# Nanobody mutations at the interface with a ubiquitin-like domain

The target is a ubiquitin-like domain-containing protein from Mesangiospermae.

Target sequence: MRKRLMQAMYIRVKRNKTTYFIQCDPTETTLSIKQKLHSLVDQPPGNQQLILLATTEVVLDDSKTLADQKVENDAVVALTLRKGFVLL

Starting nanobody, numbered sequentially along the chain: EVQLVESGGGVVQPGRSLRLSCAASGFTISDYEMHWVRQAPGKGLEWIGNIYRSGTTYYNPSLKSLVTISRDDSTNTLYLQMNSLRAEDTAIYYCARDDSYYDEDGDLVDTGVYWGKGTLVTVSS

Co-folded model of the target and the binder:
């Protein structure tokens, strides 16, 4: 792994068989991540739920930063959608 | 040993096309979800798209009309075709193998990402 990629923070948002690499910053909020995903998955943030997949599963709160929720570089985050119910 | 080696980068004039290659060894490329990602100088990562094991592709909507991802299973090689190149397409281009999968119970199993070393594309007159 190149040092430039390791220095840039990203998360892997997983939806079904697709992974989205989302460049991010520890100080940005979950809502900011959902806004970036809006154009990739064609679903507004209100239809999105992000779940951090760590030792335990944690539903990410729109108003909290990634750092406050212990989201680290290269983290895996599951995306679920409320409208049009699509199971994992 | 798992390796990903990108090639095909270089200096190219605006408006031209370029095809990048990612030669995979140590694994069968069609067994994994493969990605192209780029990083422009001084900027963060931009996801370009992926190709599923089935061969189905998905693209970043902002790039969809300009790029095509394909795979040649006989040579174990992933490709990125880029058309109508612009100065803002100057970047280091990476291929990546995502090792996560869903097991028999539907649970996600994640063992990380293998990144290639990247190939530099400079779009300049």
């Amino acid at each position: 792994m190149r040092k430039r990629l390791m220095q840039a923070m990203y998360i892997r948002v997983k939806r079904n068989k697709t992974t989205y690499f989302i460049q991010c910053d520890p100080t940005e909020t979950t809502l900011s991540i959902k806004q970036k995903l809006h154009s990739l998955v064609d679903q507004p943030p209100g239809n999105q739920q992000l779940i951090l997949l760590a030792t335990t599963e944690v539903v990410l709160d729109d108003s909290k930063t990634l750092a406050d929720q212990k989201v680290e570089n290269d983290a895996v985050v599951a995306l679920t959608l409320r409208k049009g119910f699509v199971l994992l | 040993e798992v390796q990903l080696v990108e090639s095909g980068g270089g200096v190219v004039q605006p408006g031209r096309s370029l095809r990048l290659s990612c030669a995979a060894s140590g694994f069968t490329i069609s067994d994994y979800e493969m990605h192209w990602v780029r990083q422009a100088p001084g900027k963060g990562l931009e996801w370009i798209g992926n190709i599923y094991r089935s061969g189905t592709t998905y693209y970043n909507p902002s790039l969809k009309s300009l790029v095509t991802i394909s795979r040649d299973d006989s040579t174990n090689t992933l490709y990125l075709q880029m058309n109508s190149l612009r100065a803002e397409d100057t970047a280091i281009y990476y291929c990546a193998r995502d090792d996560s999968y869903y097991d028999e119970d539907g649970d996600l199993v994640d063992t990380g990402v293998y990144w290639g070393k990247g190939t530099l594309v400079t779009v300049s007159s």

All structures and changes in binding are computed predictions, unconfirmed by measurement.

## N50E

With N50E, computed binding goes up, and this candidate becomes the parent, the design that receives the next mutations. In CDR2, Asn50 only grazes target Thr18 and Thr19. Glu50 rests against Thr18 and hydrogen-bonds to the Thr19 backbone, probably helped by its longer reach.

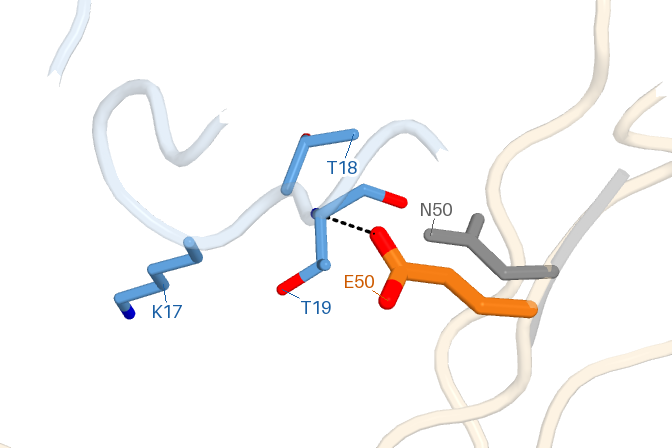
N50E, with the old side chain gray, the new one orange, and target Lys17, Thr18 and Thr19 blue. In every panel, a dashed line is a polar contact in that particular model; the discussion ignores those that don't recur across predictions.

## S100Y+G112S

S100Y+G112S is predicted to bind far worse and is discarded. In the parent's CDR3, Ser100 hydrogen-bonds to target Lys14, while Gly112 brushes target Arg12 and Asp74. Larger side chains may crowd the loop, but the candidate cannot be placed reliably enough to tell.

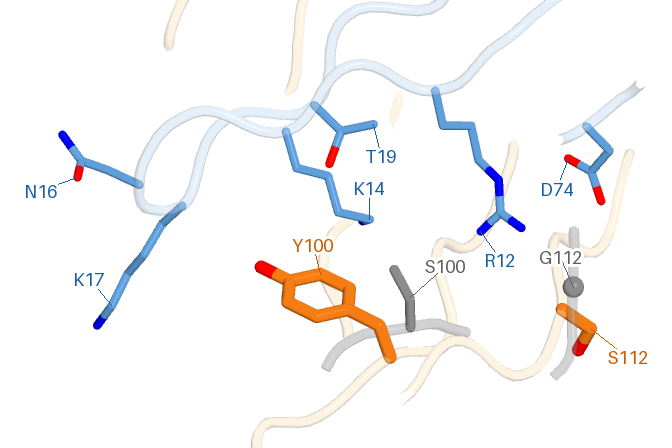
S100Y+G112S near target Arg12, Lys14 and Asp74.

## Y52N+L108F

Y52N+L108F outperforms the parent in silico and replaces it. Asn52 largely gives up the contacts Tyr52 makes with target Lys17 and Thr18, although binder Tyr58 now meets Thr18. Phe108 keeps leucine's contacts with target Leu53 and Val76 and also touches target Lys14. An aromatic ring plausibly suits this hydrophobic patch, but neither mutation can be credited alone.

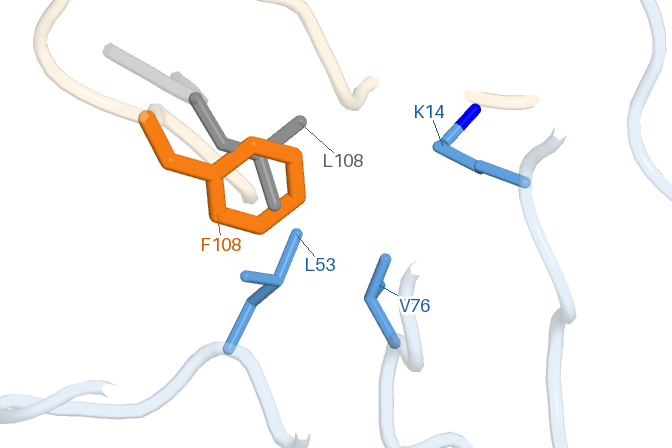
L108F beside target Lys14, Leu53 and Val76.

## Y58S+V113L

The modelled interface improves with Y58S+V113L, and both mutations are carried forward. Val113 lies against target Arg12 and Phe21; the longer Leu113 also reaches target Tyr10, and its backbone hydrogen-bonds to target Asp74. Binder Leu45 replaces binder His35 against Phe21. Ser58 loses most of tyrosine's contact with target Lys17 and Thr18, so the gain may come from leucine, though the pair leaves this unresolved.

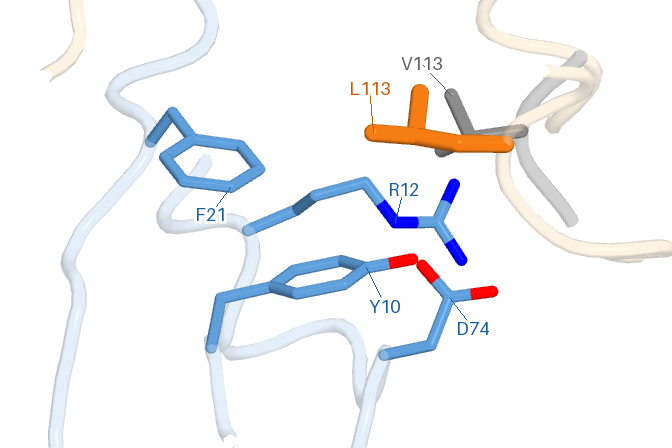
V113L among target Tyr10, Arg12, Phe21 and Asp74.

## E50D+D98T

By the model, E50D+D98T is far less likely to bind, so the parent stays. Glu50 reaches the backbone of target Thr19, and Asp98 forms salt bridges with target Arg12 and Lys14. No dependable structure emerges, but the shorter Asp50 may fall out of reach, and neutral Thr98 cannot pair with those charges.

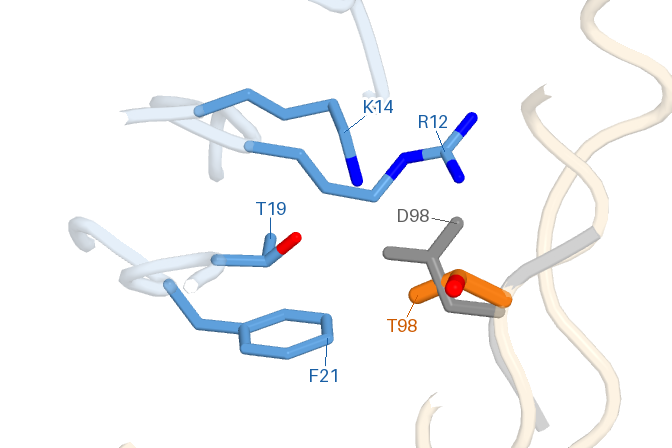
D98T with target Arg12, Lys14, Thr19 and Phe21.

## F108I+D110I

F108I+D110I underperforms in silico and is dropped. Ile108 keeps target Leu53 but loses Val76. Ile110 covers both, at the cost of aspartate's salt bridge to target Arg12. Binder Ser100 turns from target Lys14 to Arg12, which also bonds to the backbone of binder Thr111. These new contacts apparently do not repay the losses.

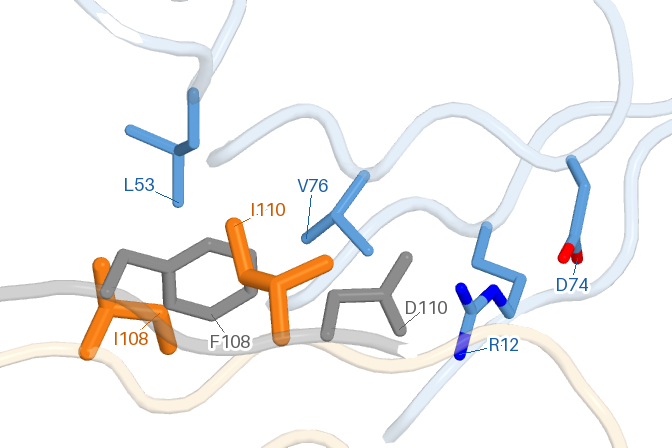
F108I+D110I beside target Arg12, Leu53, Asp74 and Val76.

## E33L+E50A

Computed binding goes down sharply with E33L+E50A, leaving the parent in place. Glu33 in CDR1 pairs with target Lys14 and hydrogen-bonds to target Thr19, whose backbone Glu50 holds. The candidate's placement is uncertain, but nonpolar side chains can make none of these bonds, which probably explains the decline.

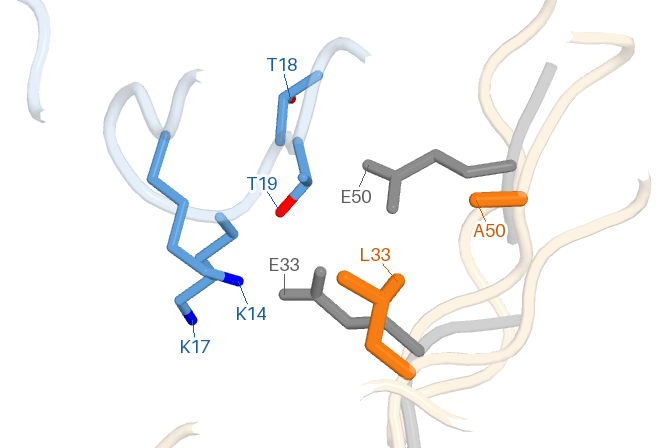
E33L+E50A near target Lys14, Lys17, Thr18 and Thr19.

## D98I

D98I alone is predicted to bind far worse and is not kept. Isoleucine removes the negative charge facing target Arg12 and Lys14, and no convincing complex is found. This candidate isolates the importance of Asp98, most likely as a partner for those basic residues.

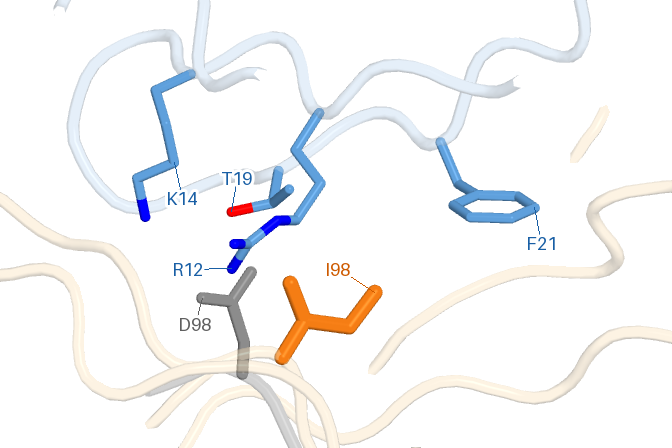
D98I with target Arg12, Lys14, Thr19 and Phe21.

## D98W+D110T

D98W+D110T underperforms badly in silico, and the parent remains. Asp98 and Asp110 both form salt bridges with target Arg12, and neither replacement is charged. Tryptophan's bulk may add to the damage, although the new contacts cannot be established.

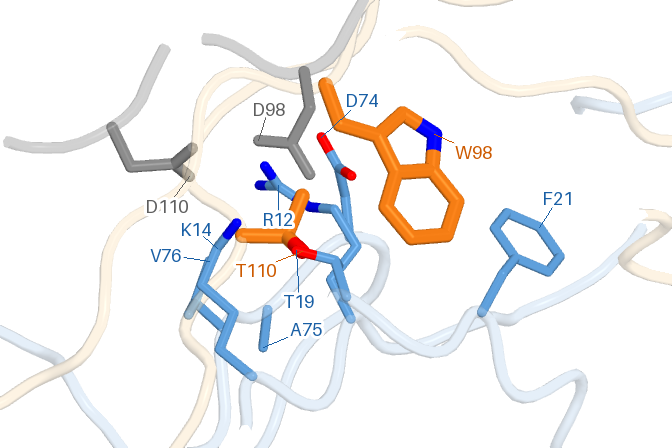
D98W+D110T laid onto the parent's pose, near target Arg12, Lys14, Phe21 and Val76.

## D110V+L113V

The modelled interface deteriorates greatly with D110V+L113V, which is set aside. Val110 still touches target Val76 but loses the salt bridge to target Arg12. Val113 keeps Arg12 and Phe21 on the target while giving up Tyr10 and Asp74, and binder Ser100 releases target Lys14. Contacts gained by binder His35, Glu50 and Asn60 seem insufficient to compensate.

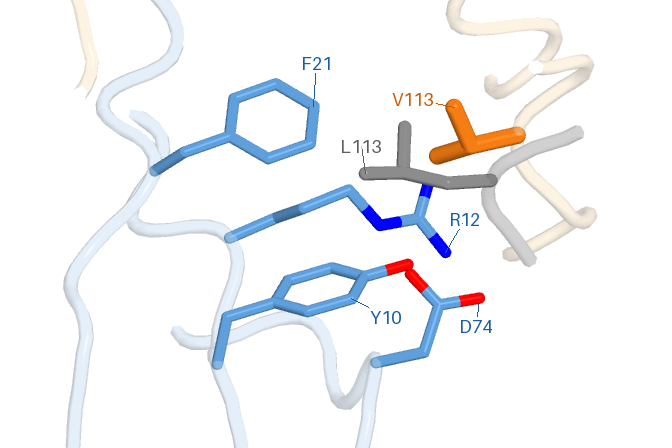
L113V among target Tyr10, Arg12, Phe21 and Asp74.

## E50N+S58Y

E50N+S58Y, which restores two starting residues, is predicted to bind much worse and is rejected. Asn50 keeps the bond to the target Thr19 backbone and trades packing for a hydrogen bond at target Thr18, which Tyr58 also contacts. These local changes hardly explain so large a fall. Binder Glu33 loses its salt bridge to target Lys14, which may contribute.

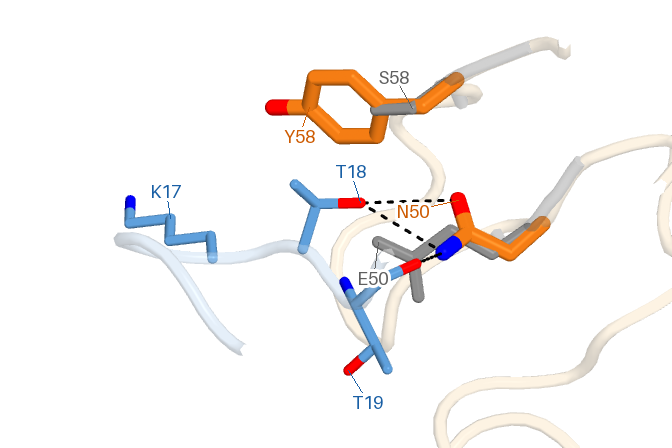
E50N+S58Y beside target Lys17, Thr18 and Thr19.

## S100W

With S100W, computed binding goes down, so serine is retained. Trp100 leans against target Lys14, whereas Ser100 hydrogen-bonds to it. A small polar partner appears to suit this lysine better than a large ring.

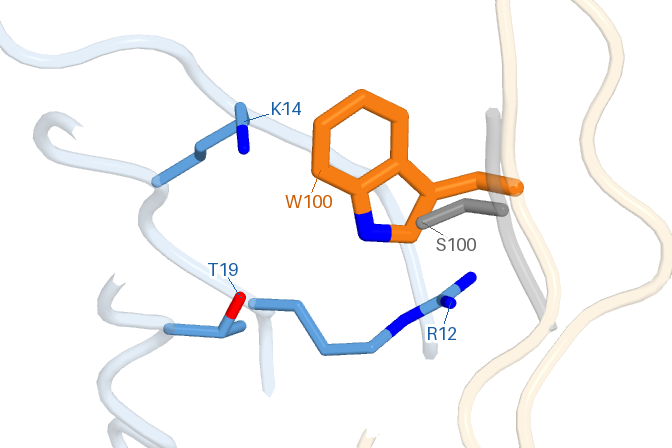
S100W near target Arg12, Lys14 and Thr19.

## L113M

L113M leaves computed binding essentially unchanged, and the parent keeps leucine. Met113 likewise contacts target Tyr10, Arg12 and Phe21 and preserves the backbone bond to target Asp74, while binder Leu45 picks up target Met6. Either long hydrophobic side chain seems to fill this site.

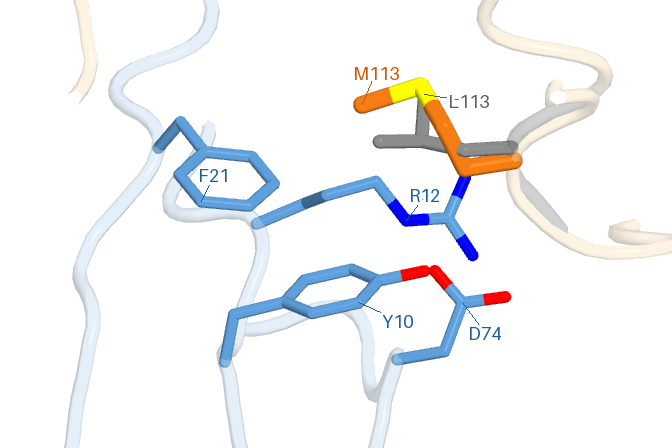
L113M among target Tyr10, Arg12, Phe21 and Asp74.

## D98L+S100G

D98L+S100G is much less likely to bind, by the model, and goes no further. It removes the side chains that form salt bridges with target Arg12 and Lys14 and hydrogen-bond to Lys14, and it yields no trustworthy arrangement. Given D98I, losing Asp98 could be explanation enough.

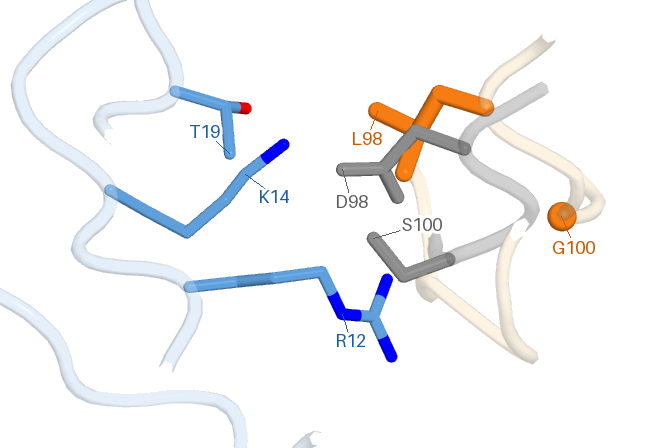
D98L+S100G with target Arg12, Lys14 and Thr19.

## G112Q

G112Q strongly underperforms in silico, so glycine stays. Gln112 presses against target Asp74, which glycine only skims. Binder Ser100 switches from target Lys14 to Arg12, and the backbone of binder Thr111 also bonds to Arg12. The shifts suggest that a side chain here disturbs CDR3, despite adding contact.

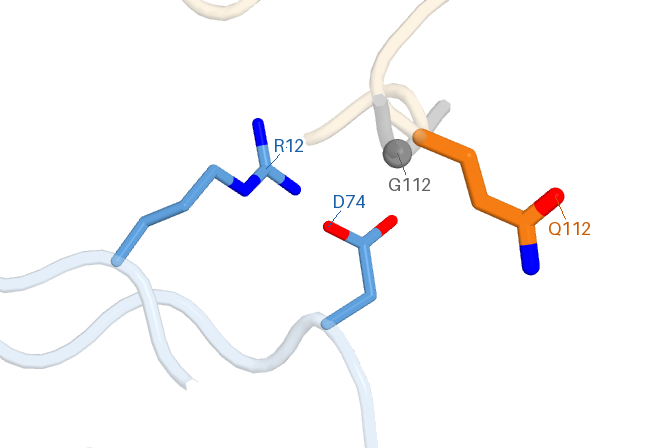
G112Q beside target Arg12 and Asp74.

## F108V+G112Y

With F108V+G112Y the modelled interface deteriorates severely, and the parent is retained. Val108 still meets target Leu53 and Val76. Tyr112 reaches target Arg2, away from glycine's faint contacts, and binder Trp115 loses its hydrogen bond to target Tyr10. Replacing glycine may again be costly, though the smaller Val108 could share the blame.

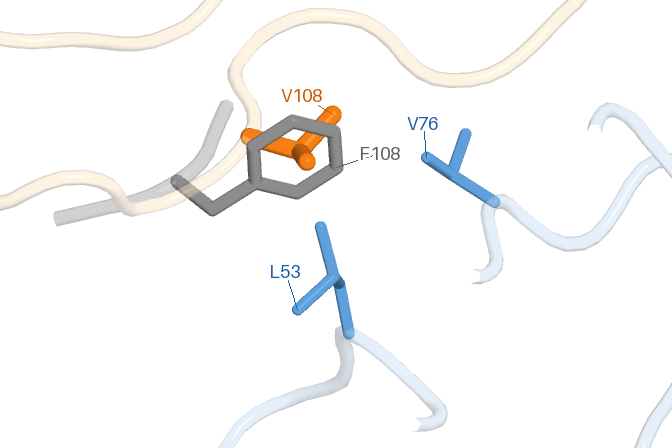
F108V beside target Leu53 and Val76.

## N50E+Y52N+Y58S+L108F+V113L

The best design carries these five mutations and is predicted to bind far better than the starting nanobody, with moderate confidence in its modelled interface.

Final sequence: EVQLVESGGGVVQPGRSLRLSCAASGFTISDYEMHWVRQAPGKGLEWIGEINRSGTTSYNPSLKSLVTISRDDSTNTLYLQMNSLRAEDTAIYYCARDDSYYDEDGDFVDTGLYWGKGTLVTVSS

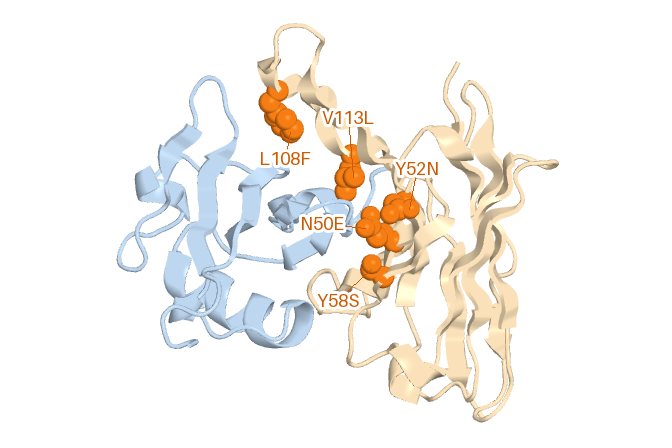
The final complex, with the target pale blue, the binder pale orange, and side chains that differ from the start as orange spheres.

The predictions favor acidic binder residues around target Arg12 and Lys14. Asp98 has the clearest support, while Glu33 and Asp110 are implicated only through paired mutations. They also favor a small hydrogen-bonding Ser100 beside Lys14, and Glu50 reaching the backbone of target Thr19.

Around this polar centre, the preferred side chains are hydrophobic: Phe108 on target Leu53 and Val76, and leucine or methionine at 113 against target Tyr10 and Phe21. Framework Val37, Leu45, Trp47 and Trp115 also surround Phe21, although no candidate varies them. The predictions argue against neutralizing the interface acids, putting a bulky ring at 100, or giving Gly112 a side chain.